The binder covers a largely hydrophobic face of the β-sheet in the DeoR C-terminal sensor domain-containing protein from Megamonas, together with the exposed edge of that sheet and a neighboring acidic patch.

Target sequence: MVNFFFIGTDGYSSKIGFTNKDQMRAQAVRDMALQAEYVIVLTESEKFSKHSVVPLNLKDSVKIVITDNHITDIIKAELESKHIQVIIS

Starting minibinder, 94 residues: SYLIAKGMALALALLRRRLNKKYGDNSEDAKKAFRKAAAKLLLYLGLMYGLNVSVANFVPKPIKAEDVDPNDPDVQQGAKDFEKKHKALVDDAN

Backbone model:
Amino acid sequence: MVNFFFIGTDGYSSKIGFTNKDQMRAQAVRDMALQAEYVIVLTESEKFSKHSVVPLNLKDSVKIVITDNHITDIIKAELESKHIQVIIS
Amino acid sequence: SYLIAKGMALALALLRRRLNKKYGDNSEDAKKAFRKAAAKLLLYLGLMYGLNVSVANFVPKPIKAEDVDPNDPDVQQGAKDFEKKHKALVDDAN
């Protein structure tokens, strides 16, 4: 059976990747992402300029990012360099 | 497969565009409506297509797939959009 895991995020940085505010929620996300065939991040573009405390440590699991048209070209290119498809709504 | 995930992502992009038009581009009302409708659509598609779909960090109150109203207009249109986008992706890959 194919597993699709759609997640929101609290923040992002180039060095850390996607982050959450809460350690227990972040651990639950990490645990589910290990079981998922495809991890999809769905978030507002302003989360790419926010720093949060707990790394999600999704690494190569994220295949698609869905965000709005206010994402910067720099962030979009960075995500694409990690082999992530960016879909702008 | 990847084409299914991409089809769902494209249907969500169309849903976001519709809700932004209805409530204002990137307004707080549009963001809240989108997160709720997106969770419902994704869970509904999982149920209808026998896919294991999970959502996290979207909405404050978890939604169960069996509780999604199949007559919800955003869910109905989103499912139509998914079928159209997924078919187009499959056709282009062949």

The binder's first helix lies across target Phe4, Phe6, Tyr38, Ile64, Ile66 and Ile87. Its strand pairs with the target backbone between Val2 and Gly8, and its second helix reaches target Leu42, Glu44 and Glu46. Every swap is made in the binder, and each variant is compared with the parent, the best design up to that point. All structures and all effects on binding are computed estimates, not measurements.

Ser1Arg lowers predicted affinity relative to the parent. The N-terminal serine only grazes the target, whereas arginine forms a salt bridge with target Glu37 and rests against Tyr38. Packing is lost elsewhere, at target Asn3, Glu44 and Ser89, which may outweigh the new ion pair.

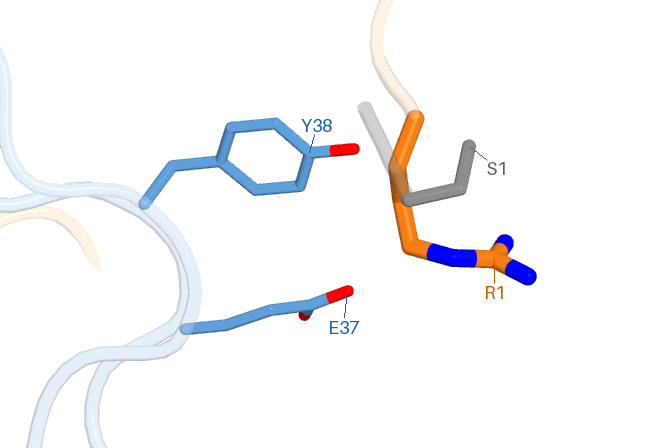
Ser1Arg beside target Glu37 and Tyr38, with the old side chain gray, the new one orange and target residues blue. Each close-up shows one of several predicted models, with close polar atoms joined by dashes; a bond that most other predictions lack is treated as absent in the text.

Ser1Trp is predicted to weaken binding. The indole lies against target Val2 and Tyr38, but binder Ala5 and Arg16 lose their packing with target Phe4 and Ser89, respectively. A bulky terminus may disturb the seating of the first helix.

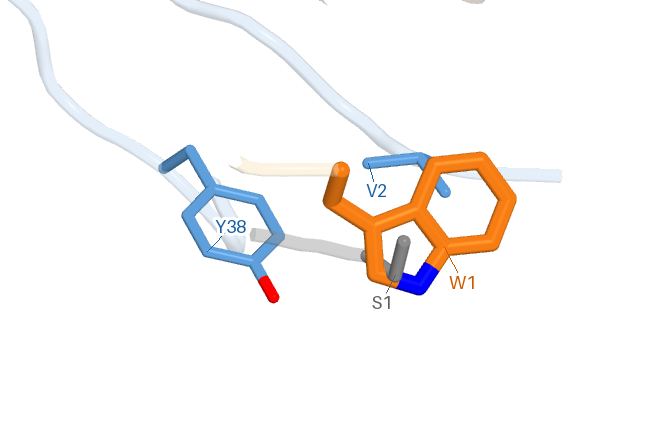
Ser1Trp with target Val2 and Tyr38.

Against the parent, the Gly50Ile variant is expected to bind far more weakly. Gly50 sits in the loop before the binder's strand and has no stable target contact, yet the variant cannot be placed reliably on the target. The loop may need a backbone conformation that glycine adopts most easily.

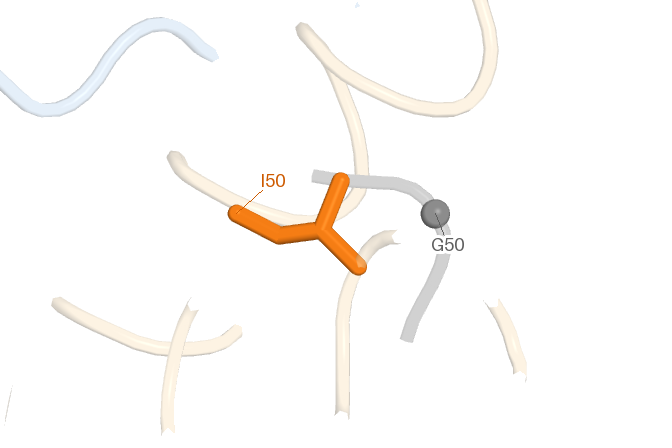
Gly50Ile laid onto the parent's pose, with no target residue close enough to draw.

In the Asn52Ile variant, modelled target binding is greatly diminished. Asn52 begins the binder's strand, pairs with the backbone of target Val2 and Phe4, and hydrogen-bonds to Asn3. Isoleucine yields no well-defined complex, suggesting that the polar side chain helps to set the strand in place.

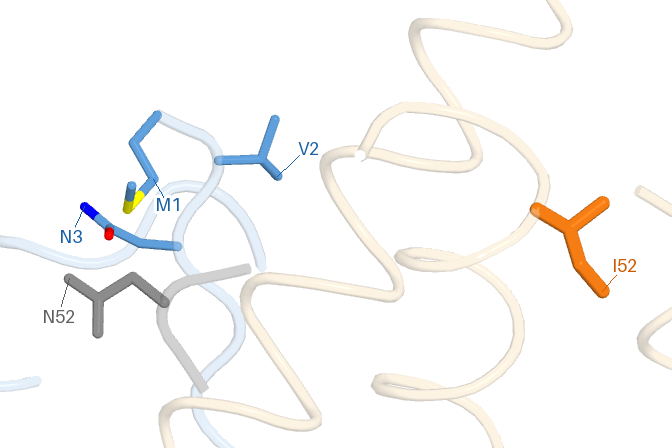
Asn52Ile laid onto the parent's pose, with target Met1, Val2 and Asn3.

Assessed for target binding, the Phe58Leu variant is predicted to bind more strongly than the parent. In the loop after the binder's strand, phenylalanine touches target Phe6, Ile7, Gly8 and Leu42. Leucine keeps only Leu42, while binder Arg16 gains contact with target Asp68. An aliphatic side chain may fit here with less strain than a rigid ring. This variant becomes the parent.

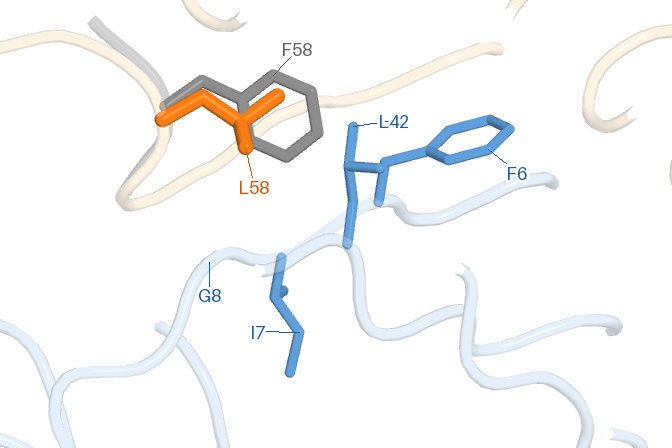
Phe58Leu with target Phe6, Ile7, Gly8 and Leu42.

Val53Ile likely leaves modelled complex formation unaffected. Either β-branched side chain suits the binder's strand and lies against target Phe4 and Phe6, so the extra carbon finds no new partner. The parent is kept, as it is whenever a variant ties.

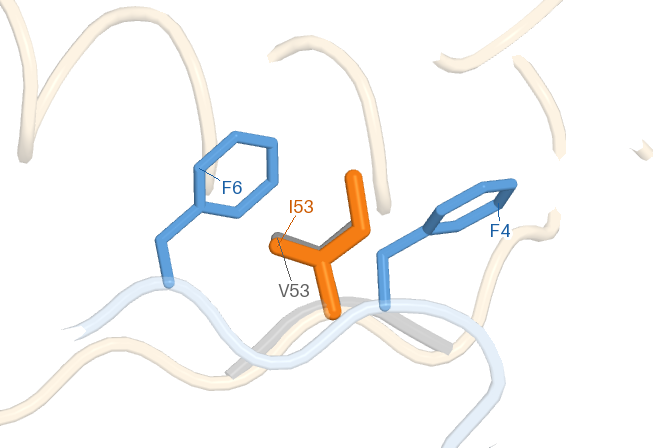
Val53Ile with target Phe4 and Phe6.

With Gly50Ser, computed affinity falls far below that of the parent. The glycine only brushes target Met1, yet its replacement leaves the binding mode unresolved. That even a small polar residue fails points to backbone geometry in this loop as the likely constraint.

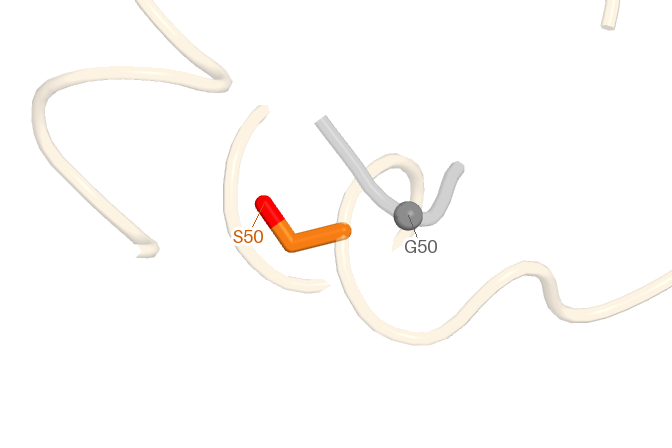
Gly50Ser laid onto the parent's pose, with no target residue near enough to show.

Gly50Leu sharply weakens predicted binding. Leucine might seem a good neighbor for target Met1, but again no dependable arrangement of the two chains emerges, consistent with a loop that relies on glycine.

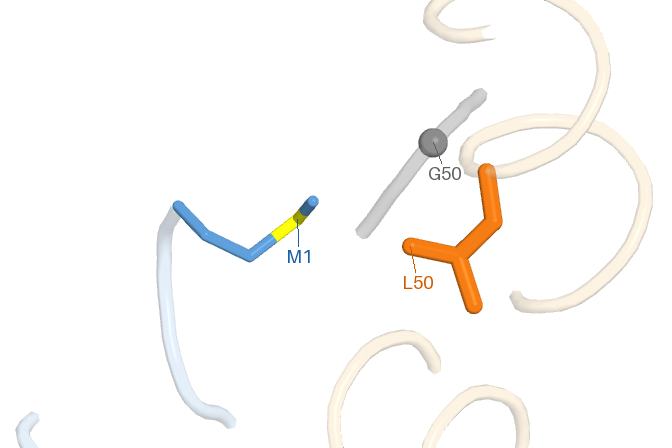
Gly50Leu laid onto the parent's pose, with target Met1.

The Ala56Leu variant and the parent are expected to bind about equally. This strand position keeps its backbone hydrogen bonds to target Phe6 and Gly8 and its contact with Phe5. Leucine also reaches target Ala28 and Val29 without evident benefit, so the main chain may matter most here.

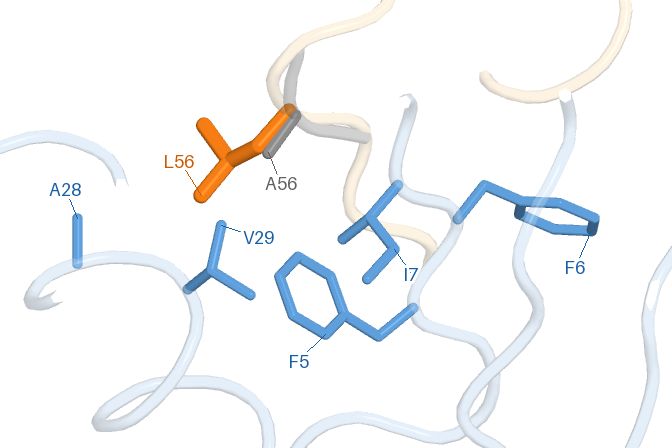
Ala56Leu with target Phe5, Phe6, Ile7, Ala28 and Val29.

In the Ala13Leu variant, predicted target binding is preserved. From the first helix, leucine adds target Ile88 to the existing contact with Ser89. Hydrogen bonds to target Asn20 and His70 and packing with Asp68 disappear elsewhere, possibly cancelling the gain.

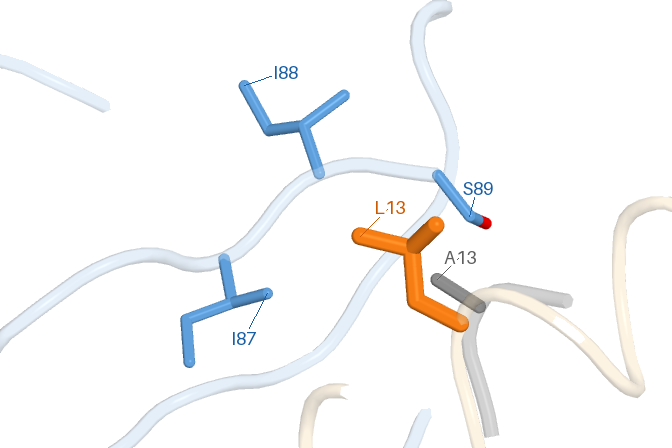
Ala13Leu with target Ile87, Ile88 and Ser89.

The Leu3Ser variant is computed to bind about as strongly as the parent. Although this position belongs to the first helix, neither residue steadily engages the target, which probably explains why the change in polarity is tolerated.

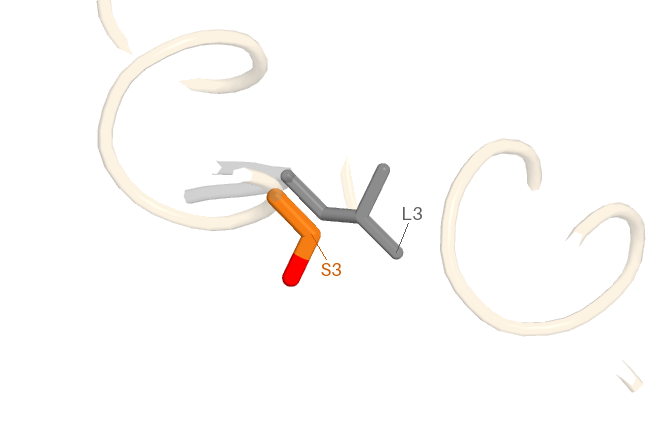
Leu3Ser, with no target residue close enough to draw.

Leu51Ile is predicted to leave complex formation essentially unchanged. Both isomers meet target Phe4 from the loop just before the binder's strand, suggesting that this hydrophobic contact is insensitive to where the side chain branches.

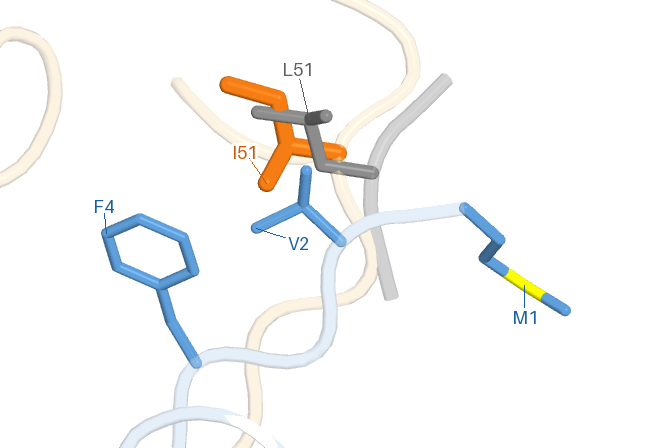
Leu51Ile with target Met1, Val2 and Phe4.

With Asp25Tyr, modelled affinity roughly matches that of the parent. The loop aspartate skims target His70, and tyrosine finds no lasting partner. Binder Asn26 loses its hydrogen bond to that histidine, while the first helix gains packing with target Leu42 and Ile64, perhaps in compensation.

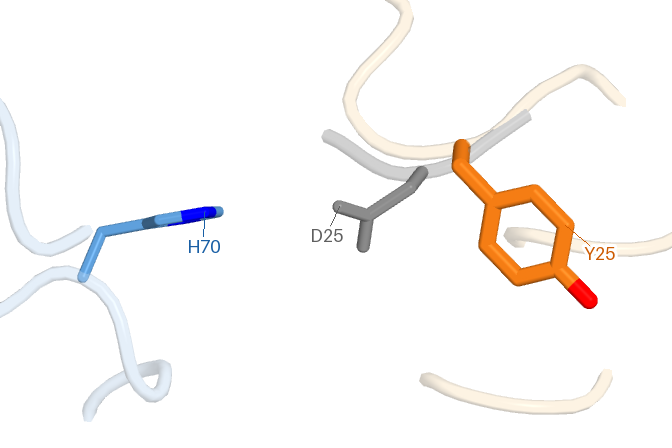
Asp25Tyr with target His70.

Lys6Leu improves predicted binding. Lysine, in the first helix, scarcely reaches target Gln85, whereas leucine settles against Ile64, Gln85 and Ile87. Binder Tyr2 and Leu10 also gain packing with target Ile64 and Ile87, respectively. A nonpolar, helix-favoring residue probably complements these isoleucines better than a charged one. This variant, which retains Phe58Leu, becomes the parent.

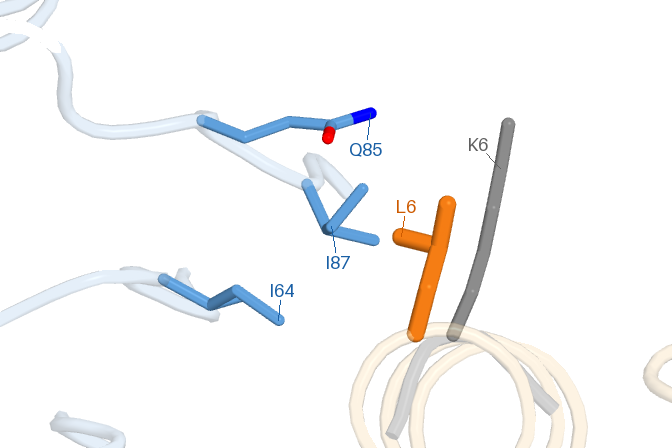
Lys6Leu with target Ile64, Gln85 and Ile87.

Compared with the parent, the Asn52Met variant is expected to bind far more weakly. Asparagine hydrogen-bonds to target Asn3 and pairs with the backbone of Phe4, while methionine gives no trustworthy placement of the binder. Because flexible methionine fares like branched isoleucine, loss of the amide is a likelier cause than shape alone.

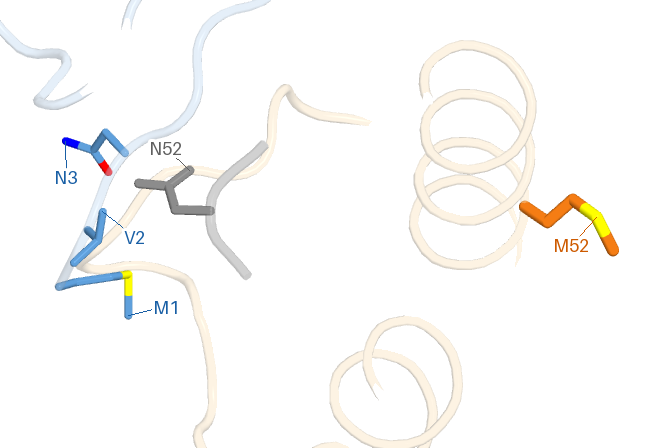
Asn52Met laid onto the parent's pose, with target Met1, Val2 and Asn3.

In the Tyr2Leu variant, computed target binding is maintained. At the start of the first helix, leucine keeps the backbone hydrogen bond and packing with target Tyr38. It gives up tyrosine's contact with target Ile64 and hydrogen bond to Gln85, which therefore appear dispensable.

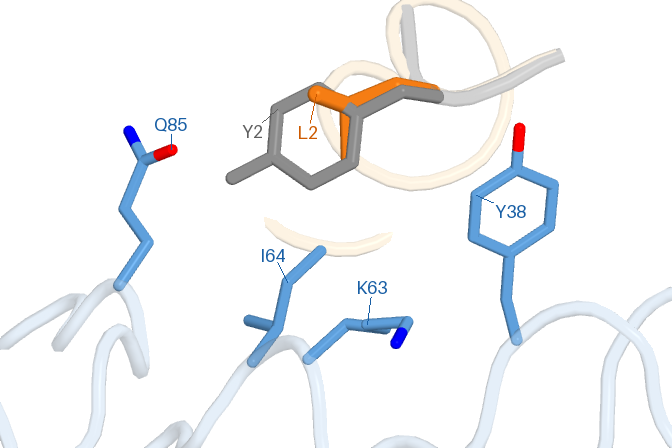
Tyr2Leu with target Tyr38, Lys63, Ile64 and Gln85.

The Ala9Leu variant is predicted to bind less strongly than the parent. Alanine faces target Ile66 from the first helix, and leucine also reaches Ile64. Despite some new contacts elsewhere, binder Tyr2 loses its backbone hydrogen bond to target Tyr38 and its packing with Ile64, and binder Leu6 parts from target Gln85. The larger side chain may wedge the helix away from the sheet.

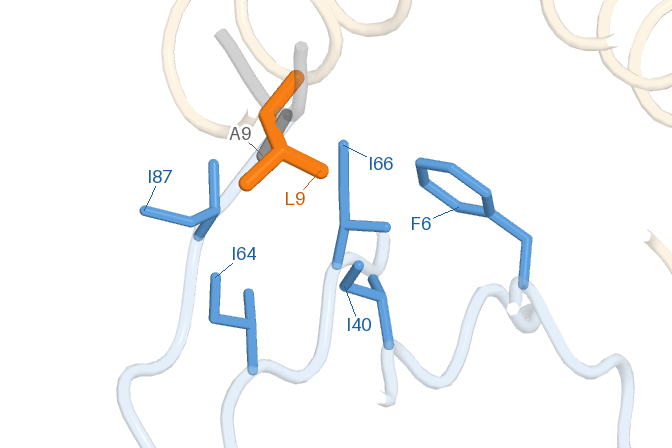
Ala9Leu with target Phe6, Ile40, Ile64, Ile66 and Ile87.

Leu58Met likely has little effect on modelled complex formation. Methionine rests on target Leu42 just as leucine does, in keeping with a loop position suited to aliphatic side chains of moderate size.

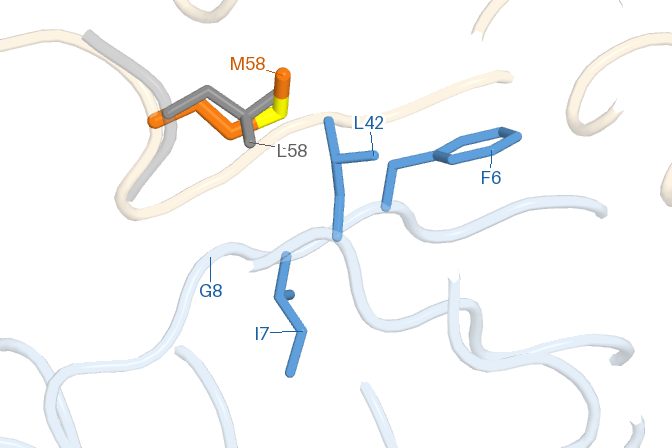
Leu58Met with target Phe6, Ile7, Gly8 and Leu42.

With Leu10Trp, predicted affinity stays about level with that of the parent. Both residues contact target Ile87 from the first helix, and the larger ring gains no further partner. A new hydrogen bond from binder Arg17 to the backbone of target Ser89 brings no clear advantage.

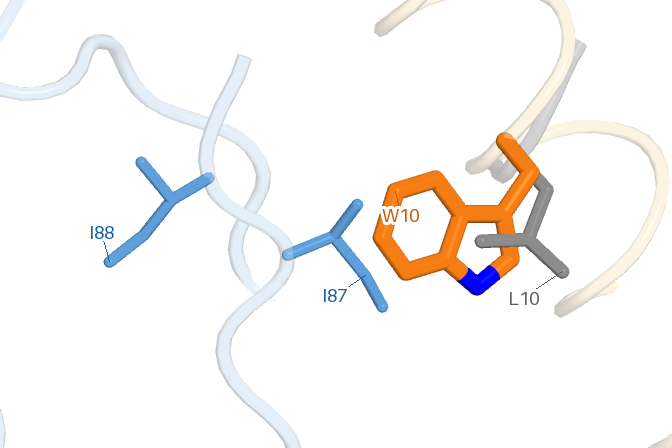
Leu10Trp with target Ile87 and Ile88.

The best design of the series is Lys6Leu+Phe58Leu. It is predicted to bind far better than the starting design, and its interface is modelled with confidence.

Final sequence: SYLIALGMALALALLRRRLNKKYGDNSEDAKKAFRKAAAKLLLYLGLMYGLNVSVANLVPKPIKAEDVDPNDPDVQQGAKDFEKKHKALVDDAN

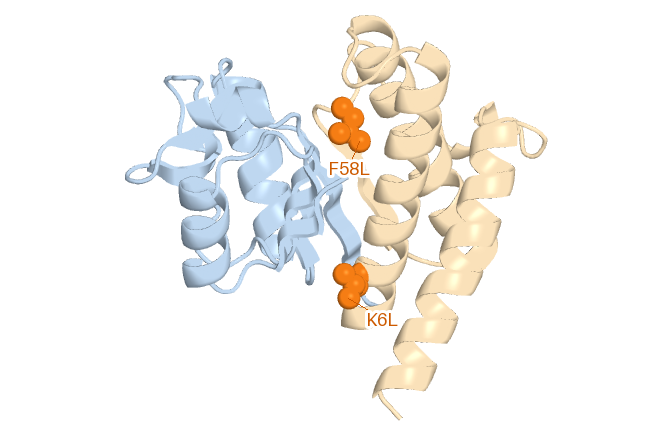
The whole final complex, with the target pale blue, the binder pale orange and the side chains of Lys6Leu and Phe58Leu as orange spheres.

The predictions favor a binder that extends the target's sheet with a strand and covers its hydrophobic face with a closely fitted helix. On that helix, they favor leucine over lysine at position 6, against target Ile64 and Ile87, and a small residue at position 9, over target Ile66. Binder Met8 and Leu12 cover the region around target Phe6, and binder Lys31 and Arg35 pair with target Glu46 and Glu44, although no variant tests these positions.

Along the sheet edge, the models favor glycine at binder position 50, asparagine at 52, hydrophobic residues at 51 and 53 against target Phe4, and backbone pairing through positions 52, 54 and 56. Binder position 58 is better served by leucine or methionine against target Leu42 than by phenylalanine. The swaps to avoid are, above all, replacements of binder Gly50 or Asn52, followed by added bulk at positions 1 and 9. Larger side chains at 10, 13 and 56 are tolerated, but the extra contacts bring no predicted gain.